Side-chain substitutions in a nanobody directed at RsfS

The target was the bacterial ribosomal silencing factor RsfS, with the sequence: MNVEEKAKRCAELAGDYKAEQIVLLNVQGLCSYADYFVICSGRSTRQVQGIADHIEQEMKKHGIRPLGVEGLREGHWVLMDYDDVIVHIFYEPIREIYDLEGLWIDAKTEYLSTVQG

The starting nanobody, numbered sequentially along its chain, was: EVQLVESGGGLVQPGGSLRLSCAASGFVFRIATLSWVRQAPGKGLEWVATINHDGSETDYVDSVQGRFTISRDNAKKSLYLQMNSLRAEDTAVYYCAREPPFGPSSSGAFDKRGQGTLVTVSS

Predicted complex (target, then binder):
């Protein structure tokens, strides 16, 4: 699974658990620790936790485990470090505060709001 | 839970050296931008030094350039500040701090910091 496929897989898994506003940012050449960010939102802290758990369990079936996870207990902003792919799962009000996409304005952006099958 | 615990402060004479340590847990250390900030008695916070995620880029406030060295050990989840040629003006509580894990450049905002370690430089 190449890095783009891994990023898209994480985005699809987020969508399976009803994540909203799913965005892929290609940060190759812009970020020195990762190639892609996957950014999405949940409507509640519990849904954020559920999205993260779903991604982790499904990726484990492919033998892929995160190097680290932070923020899971609170469910406000979960960061999952998949090495060359970083997954950001926000509780919806928290995402608006940080505007992470705006900080990476030079990144090629792909929106996955309509992938249903 | 995010924790940053500073240690290594103490009393030292002018011209002396100290090495500060910061033990980190509860966050993804390997991608974090980390800083030392300090607060002298009766003053606001002053940024001292910053190090990027792999230690390849460092920056210092002019007053400590050439005397202080920031470093990190990602395997031990630890941040360090080697302070040489200490001056009375370096007396402060030193905090290690993390920037929010986003953005291609430092925002100057810190979302986590420790409780600090006191450095006193006095004859």
């Amino acid at each position: 699974m190449n890095v783009e496929e891994k990023a898209k897989r994480c985005a699809e898994l987020a969508g399976d658990y009803k994540a909203e506003q799913i965005v892929l940012l290609n940060v190759q050449g812009l970020c020195s620790y990762a190639d892609y960010f996957v950014i999405c939102s949940g409507r509640s802290t519990r849904q954020v936790q559920g999205i993260a758990d779903h991604i982790e369990q499904e990726m484990k079936k492919h033998g892929i485990r995160p190097l680290g996870v932070e923020g899971l207990r609170e469910g406000h902003w979960v960061l999952m470090d998949y090495d060359d792919v970083i997954v950001h799962i926000f509780y919806e009000p928290i995402r608006e505060i940080y505007d992470l996409e705006g900080l990476w304005i030079d990144a090629k952006t792909e929106y996955l709001s309509t992938v249903q099958g | 839970e995010v924790q940053l615990v500073e240690s290594g402060g103490g009393l030292v004479q002018p011209g002396g050296s100290l090495r500060l340590s910061c033990a980190a847990s509860g966050f993804v250390f390997r991608i974090a931008t980390l800083s030392w900030v300090r607060q002298a008695p009766g003053k606001g916070l002053e940024w001292v030094a910053t190090i990027n995620h792999d230690g390849s880029e460092t920056d210092y406030v002019d007053s400590v350039q050439g005397r202080f060295t920031i470093s990190r050990d990602n395997a031990k989840k630890s941040l360090y500040l080697q302070m040489n040629s200490l001056r009375a003006e370096d007396t402060a509580v030193y905090y290690c701090a993390r920037e929010p894990p986003f953005g291609p450049s430092s925002s100057g905002a810190f979302d986590k910091r420790g409780q600090g370690t006191l450095v006193t430089v006095s004859s």

All structures and outcomes here were computed, and none was tested by experiment.

The first mutant carried His53Tyr in the nanobody's CDR2 loop and scored below the starting design. Histidine had lain against target Ser32 and Tyr33 and hydrogen-bonded to the serine. The longer tyrosine may have fitted poorly there, but no reliable complex was predicted to show how. The starting design remained the template, the best design so far and the parent of the next mutant.

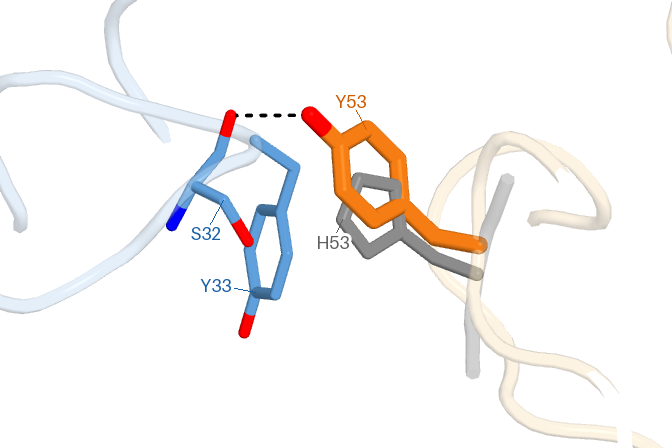
His53Tyr beside target Ser32 and Tyr33, with the old side chain gray, the new one orange and target residues blue. Here and below, any dashes link polar atoms that lie close in one sampled model; the description keeps to bonds found in a majority of the models.

Combining His53Tyr with Phe102Met, Gly103Leu and Pro104Val in CDR3 decreased predicted affinity sharply. In the template, Phe102 met target Trp77, Tyr98, Leu100 and Leu103, while Pro104 rested on target Leu103 and Trp104. Changing three consecutive residues may have spoiled the fit to this hydrophobic surface, although the binding mode was uncertain.

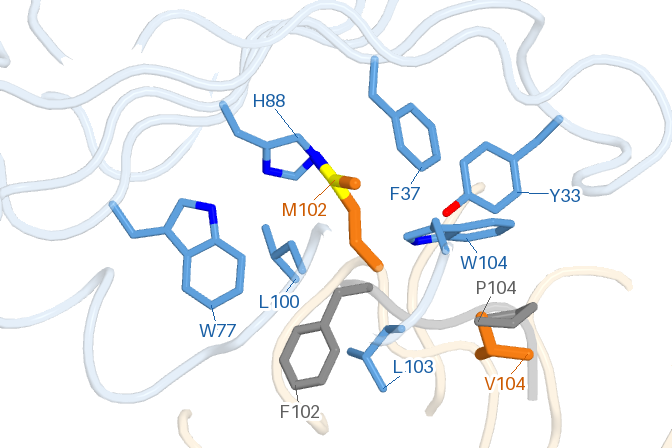
Phe102Met and Pro104Val with target Trp77, Leu100, Leu103 and Trp104.

A mutant with Phe27Pro and Val28Ile in CDR1, plus Phe102His and Pro104Ser, scored far below the template and could not be placed reliably. Phe27 had contacted target Glu70, and Val28 had lain along the target strand from Gly68 to Glu70, forming a backbone hydrogen bond to Glu70. Proline could have distorted this pairing, while histidine and serine brought polar groups to nonpolar contacts.

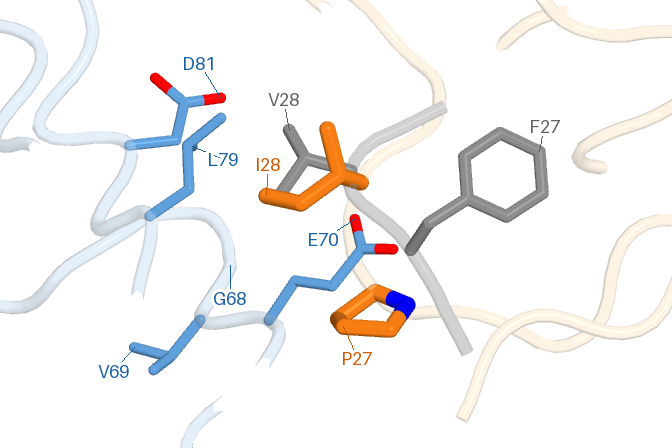
Val28Ile and Phe27Pro with target Gly68, Val69 and Glu70.

The single CDR3 substitution Pro100Ile increased predicted affinity. Proline had made no persistent contact, whereas isoleucine reached target Tyr98. Its neighbors shifted too: Pro101 moved from target Trp77 and Leu79 to target Tyr98 and Leu103, and Phe102 exchanged target Tyr98 for Leu79. The gain could reflect the new hydrophobic contact, the rearranged loop or both. This mutant became the template.

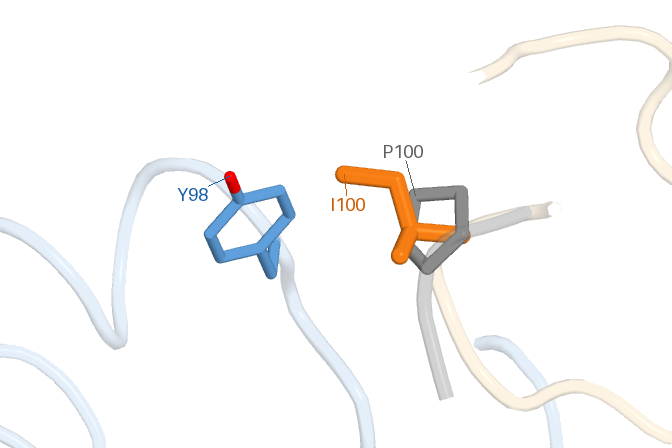
Pro100Ile beside target Tyr98.

Together, Val28Ile, His53Asp, Phe102Leu and Ser105Ala were expected to reduce affinity. Ile28 kept the backbone hydrogen bond but lost target Val69, and Asp53 still bonded to target Ser32 but no longer packed against it. Leu102 took up target Tyr98 and Leu103 as Pro101 left them, and both it and nanobody Ile31 were out of contact with target Leu79. Several small packing losses may have added up.

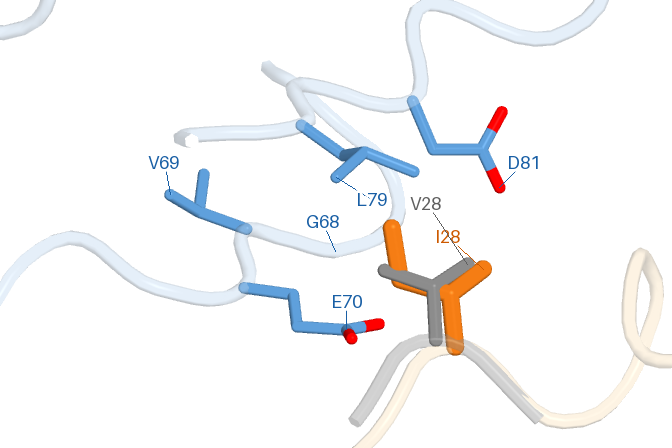
Val28Ile with target Gly68, Val69, Glu70, Leu79 and Asp81.

Gly103Leu alone was far inferior by the score and gave no dependable complex. The glycine had only grazed target Leu103 and Trp104, so lost contacts hardly explained the result. This version of the loop may have needed glycine's small size or backbone freedom.

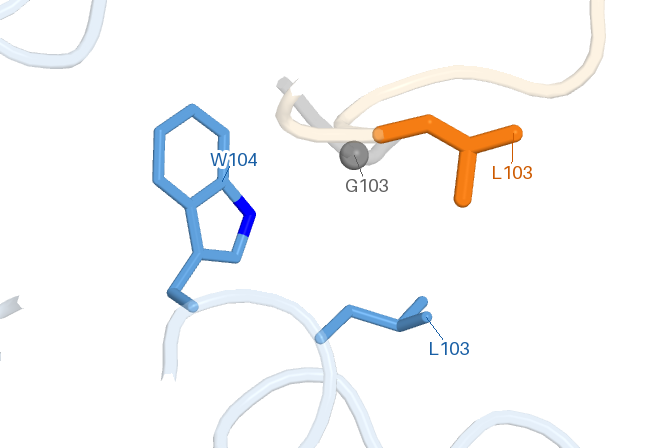
Nanobody Gly103Leu beside target Leu103 and Trp104.

With Arg30Asp, Arg98His, Pro101Asn and Phe102Tyr, predicted affinity decreased greatly, and the binding mode was unresolved. The template's Arg30 in CDR1 and Arg98 in CDR3 formed salt bridges with target Asp81 and Glu70, respectively. Removing both arginines and setting an acid near Asp81 was probably costly, though the more polar residues at 101 and 102 could also have contributed.

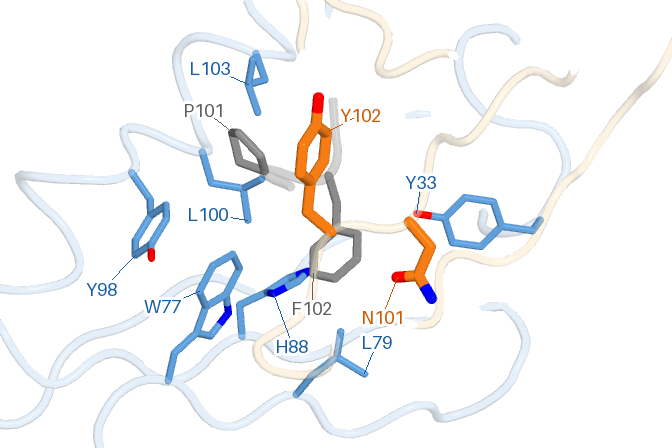
Phe102Tyr and Pro101Asn with target Trp77, Leu79, Tyr98 and Leu103.

The combination of His53Asp, Ile100Pro, Ala109Ile and Phe110Tyr scored below the template. Asp53 again lost packing against target Ser32, and positions 109 and 110 made no lasting contact before or after. With proline restored, positions 100 and 101 released target Tyr98 and Phe102 returned to its original partners, which suggested that the earlier gain had been undone.

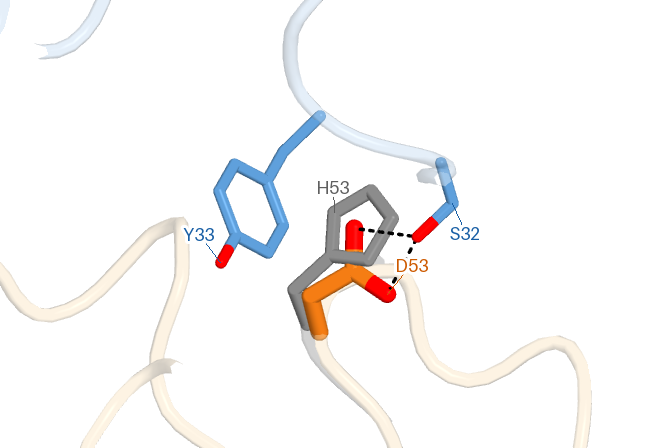
His53Asp beside target Ser32 and Tyr33.

Ile100Pro was next joined by Phe27Leu, Phe102Ile and Gly103Leu, and this mutant was superior by the score. Ile102 kept target Trp77 and reached Phe37, Ile39 and His88 on the target's strands, as well as helical Leu100. The nanobody's new Leu103 covered target Tyr98, Pro100 met target Trp77, and Pro101 returned to target Trp77 and Leu79 while gaining a backbone hydrogen bond to Tyr33. Leu27 only brushed target Glu70.

Leucine at 103, so damaging alone, was thus accommodated among different neighbors. Plausibly the compact, branched isoleucine settled where phenylalanine could not and repositioned the loop, but no one substitution could be credited. All four were carried into the new template.

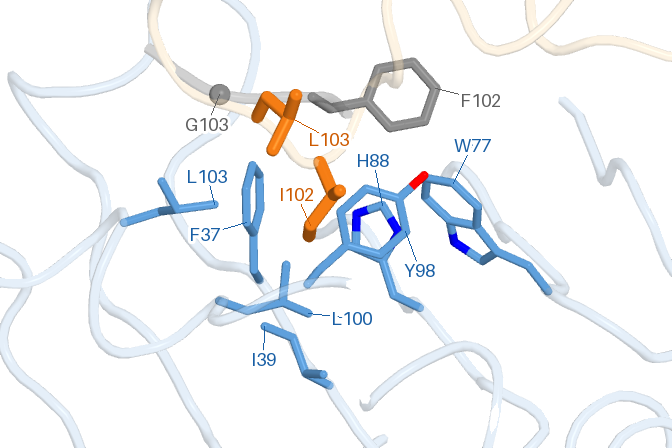
Phe102Ile and Gly103Leu with target Phe37, Ile39, Trp77, His88 and Tyr98.

Ile31Phe, His53Asn, Leu103Gly and Pro104Thr were jointly expected to reduce affinity severely. No trustworthy complex emerged, leaving only the old contacts as evidence. Ile31 in CDR1 had fitted against target Tyr33 and Leu79, where a ring might be too bulky, and glycine at 103 removed the side chain that had covered target Tyr98.

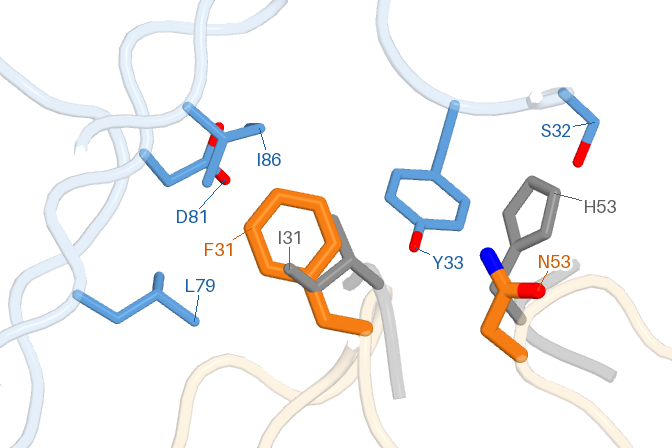
Ile31Phe and His53Asn with target Ser32, Tyr33, Leu79 and Ile86.

A mutant bearing His53Phe, Leu103Tyr, Ser105Ala and Ser106Gly scored above the template and replaced it. Phe53 gave up the hydrogen bond to target Ser32 but still lay against Ser32 and Tyr33. Tyr103 kept target Tyr98 and extended to target Leu103. The two rings probably buried more nonpolar surface, although positions 105 and 106, which had no stable contacts, might have influenced loop shape.

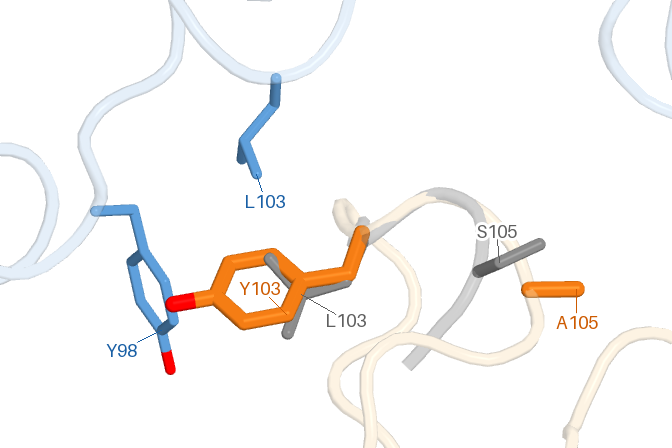
Nanobody Leu103Tyr and Ser105Ala with target Tyr98 and Leu103.

After Ile102Leu, Tyr103Ala, Pro104Leu and Asp111Tyr, predicted affinity decreased steeply. Leu102 lost target Ile39 and Tyr98 and the backbone hydrogen bond to Trp104. Ala103 was too short to replace the tyrosine's packing, Leu104 lost target Trp104, and Pro101 no longer bonded to target Tyr33. Tyr111 made only glancing contacts. A new salt bridge from nanobody Glu1 to target Arg73 evidently did not compensate for the loosened CDR3.

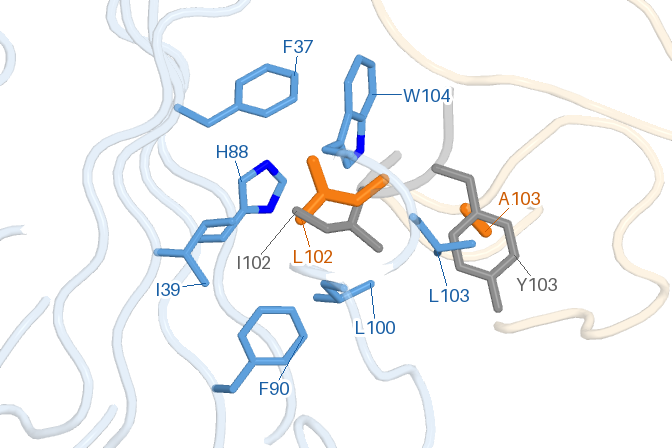
Ile102Leu and Tyr103Ala with target Phe37, Ile39, His88, Leu103 and Trp104.

Ile102Val alone left predicted affinity essentially unchanged, and the template kept isoleucine. Valine lost target Phe37, Ile39 and Tyr98 but gained Phe90, retaining Trp77, His88, Leu100 and the bond to Trp104. Both side chains branch at the beta carbon, so that shape may have mattered more than the exact partners.

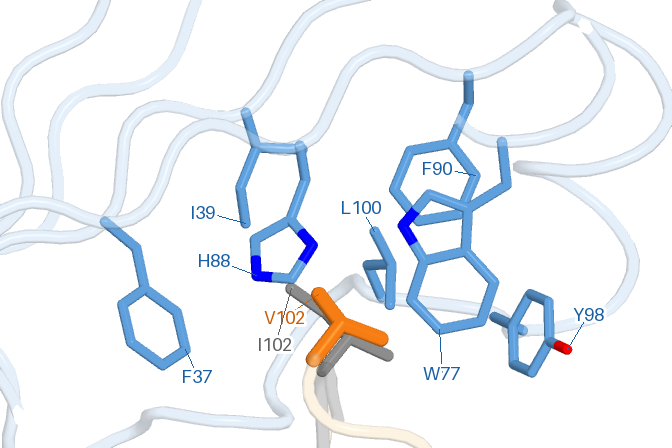
Ile102Val with target Phe37, Ile39, Trp77, His88 and Phe90.

The substitution Asp111Thr, near the end of CDR3, scored far below the template. Aspartate had scarcely reached target Trp77 and Tyr98, and threonine made no persistent contact, so direct interactions did not explain so large a fall. Nanobody Pro100 and Ile102 both lost target Tyr98, hinting that the aspartate supported the loop's conformation.

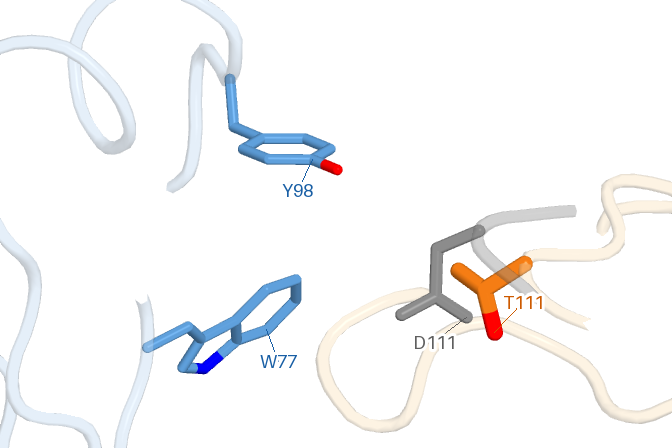
Asp111Thr with target Trp77 and Tyr98.

Val28Asn was inferior by the score. Asparagine preserved the backbone bond to target Glu70 and the contacts with Leu79 and Asp81, and even added a hydrogen bond to Asp81, but it lost Gly68 and Val69. A polar group must shed water to enter an interface, and the new bond apparently did not repay that cost and the lost packing.

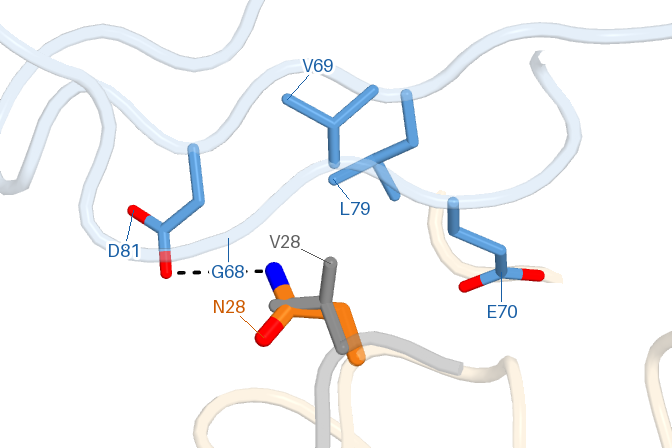
Val28Asn with target Gly68, Val69, Glu70, Leu79 and Asp81.

Phe53His, Ile102Phe and Tyr103Gly, three reversions made alongside Pro104Ser, were expected to reduce affinity greatly. His53 kept the same partners, but Phe102 did not reach target Phe37, Ile39 or His88. Gly103 took over the backbone bond to target Tyr33 from Pro101 while losing the tyrosine's packing, and Ser104 only skimmed target Leu103 and Trp104. Diminished hydrophobic contact across CDR3 was the likely cause.

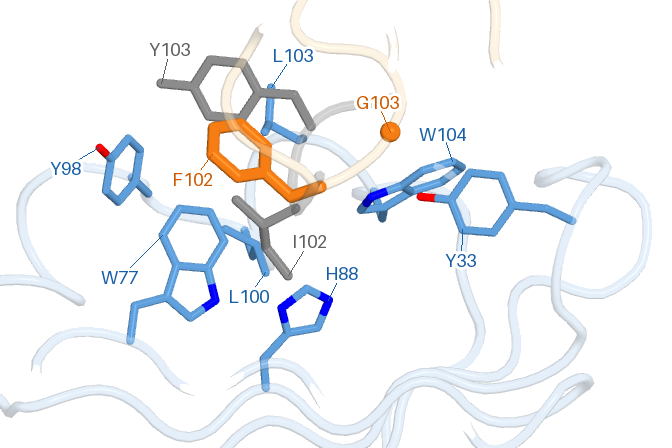
Ile102Phe and Tyr103Gly with target Tyr33, Trp77, His88, Tyr98 and Leu103.

The mutant with Val28Trp, Phe53Tyr, Ile102Leu and Tyr103Arg was far inferior by the score. Trp28 exchanged target Val69 for Leu67 and bonded to Asp81, while Tyr53 bonded to the backbone of target Ser32. However, Leu102 traded target Ile39 for Phe90, and neither it nor Arg103 held target Tyr98. Added hydrogen bonds again seemed a poor substitute for well-fitted packing.

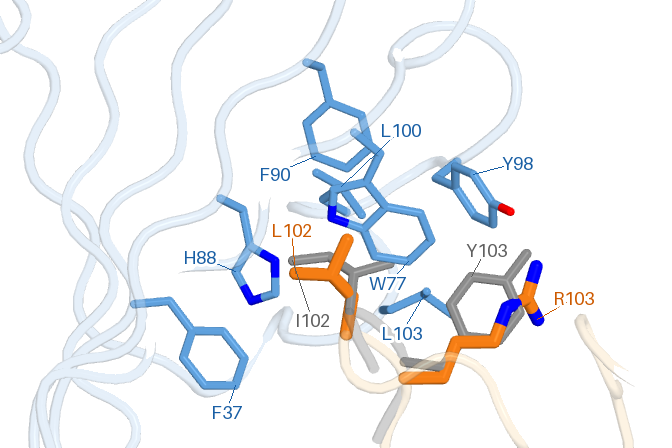
Ile102Leu and Tyr103Arg with target Phe37, Trp77, Phe90, Tyr98 and Leu103.

Introducing Ile31Phe, Phe53Asn, Ile102Phe and Tyr103Gly decreased predicted affinity sharply and left no credible bound structure. In the template, Ile31 nestled against target Tyr33, Leu79 and Ile86. Enlarging both isoleucines while removing two contacting rings may have created crowding in some places and gaps in others.

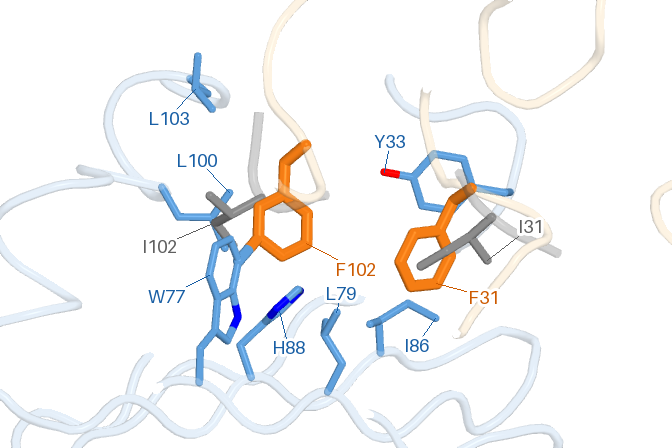
Ile102Phe and Ile31Phe with target Tyr33, Trp77, Leu79, Ile86 and His88.

Ile31Phe with Pro100Arg, Tyr103Gly and Pro104Ser scored far below the template, and its placement was uncertain. Pro100 had rested on target Trp77 and Tyr98, and replacing both prolines probably cost rigidity as well as nonpolar contact. Ile31Phe had always been accompanied by glycine at 103, so its own effect remained unknown.

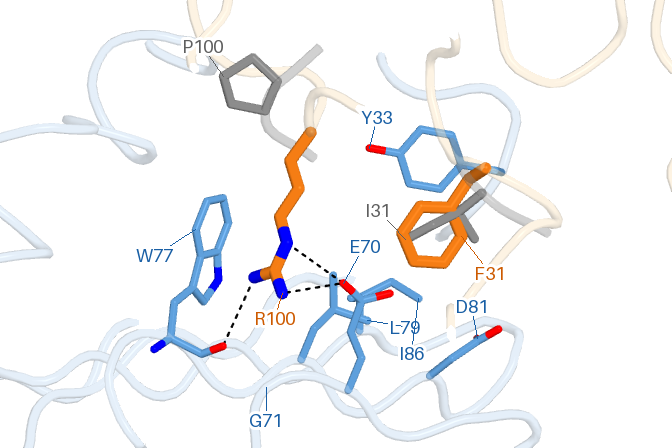
Ile31Phe and Pro100Arg with target Tyr33, Glu70, Trp77, Leu79 and Ile86.

The best design overall carried Phe27Leu, His53Phe, Phe102Ile, Gly103Tyr, Ser105Ala and Ser106Gly. It scored far above the starting nanobody, and its interface was predicted with confidence, although its Glu1 lay near the like charge of target Glu74. Its sequence was: EVQLVESGGGLVQPGGSLRLSCAASGLVFRIATLSWVRQAPGKGLEWVATINFDGSETDYVDSVQGRFTISRDNAKKSLYLQMNSLRAEDTAVYYCAREPPIYPAGSGAFDKRGQGTLVTVSS

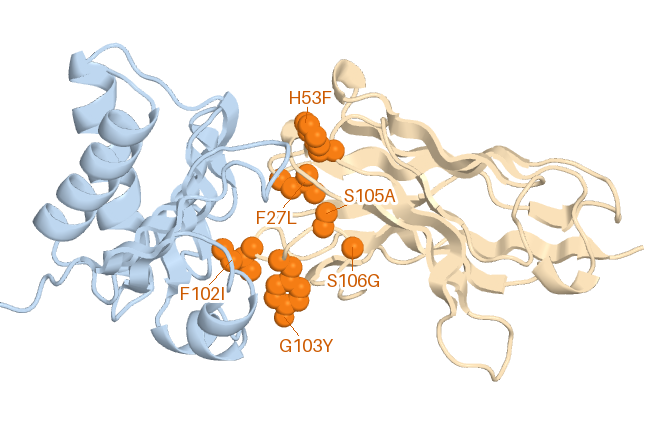
The final complex, with the target pale blue, the nanobody pale orange and side chains that differ from the start as orange spheres.

The predictions favored a binder whose CDR3 covered the hydrophobic surface between the strands and helical residues of RsfS. This called for a beta-branched isoleucine or valine at 102 against target Trp77, His88 and Leu100, accompanied by tyrosine at 103 over target Tyr98 and Leu103, and by prolines at 100, 101 and 104. Asp111 was worth keeping despite its faint contacts. Around this core, the preferred design placed compact, nonpolar Val28 and Ile31 on target Leu79, Phe53 against target Ser32 and Tyr33, and Arg30 and Arg98 opposite target Asp81 and Glu70.

The predictions disfavored asparagine at 28, tyrosine at 53 and threonine at 111, each tested alone, as well as leucine at 103 in a loop that held Ile100 and Phe102. On the weaker evidence of combined substitutions, they also argued against removing the arginines, enlarging Ile31, replacing Ile102 with leucine or phenylalanine, and exchanging the packing of CDR3 for small or polar side chains.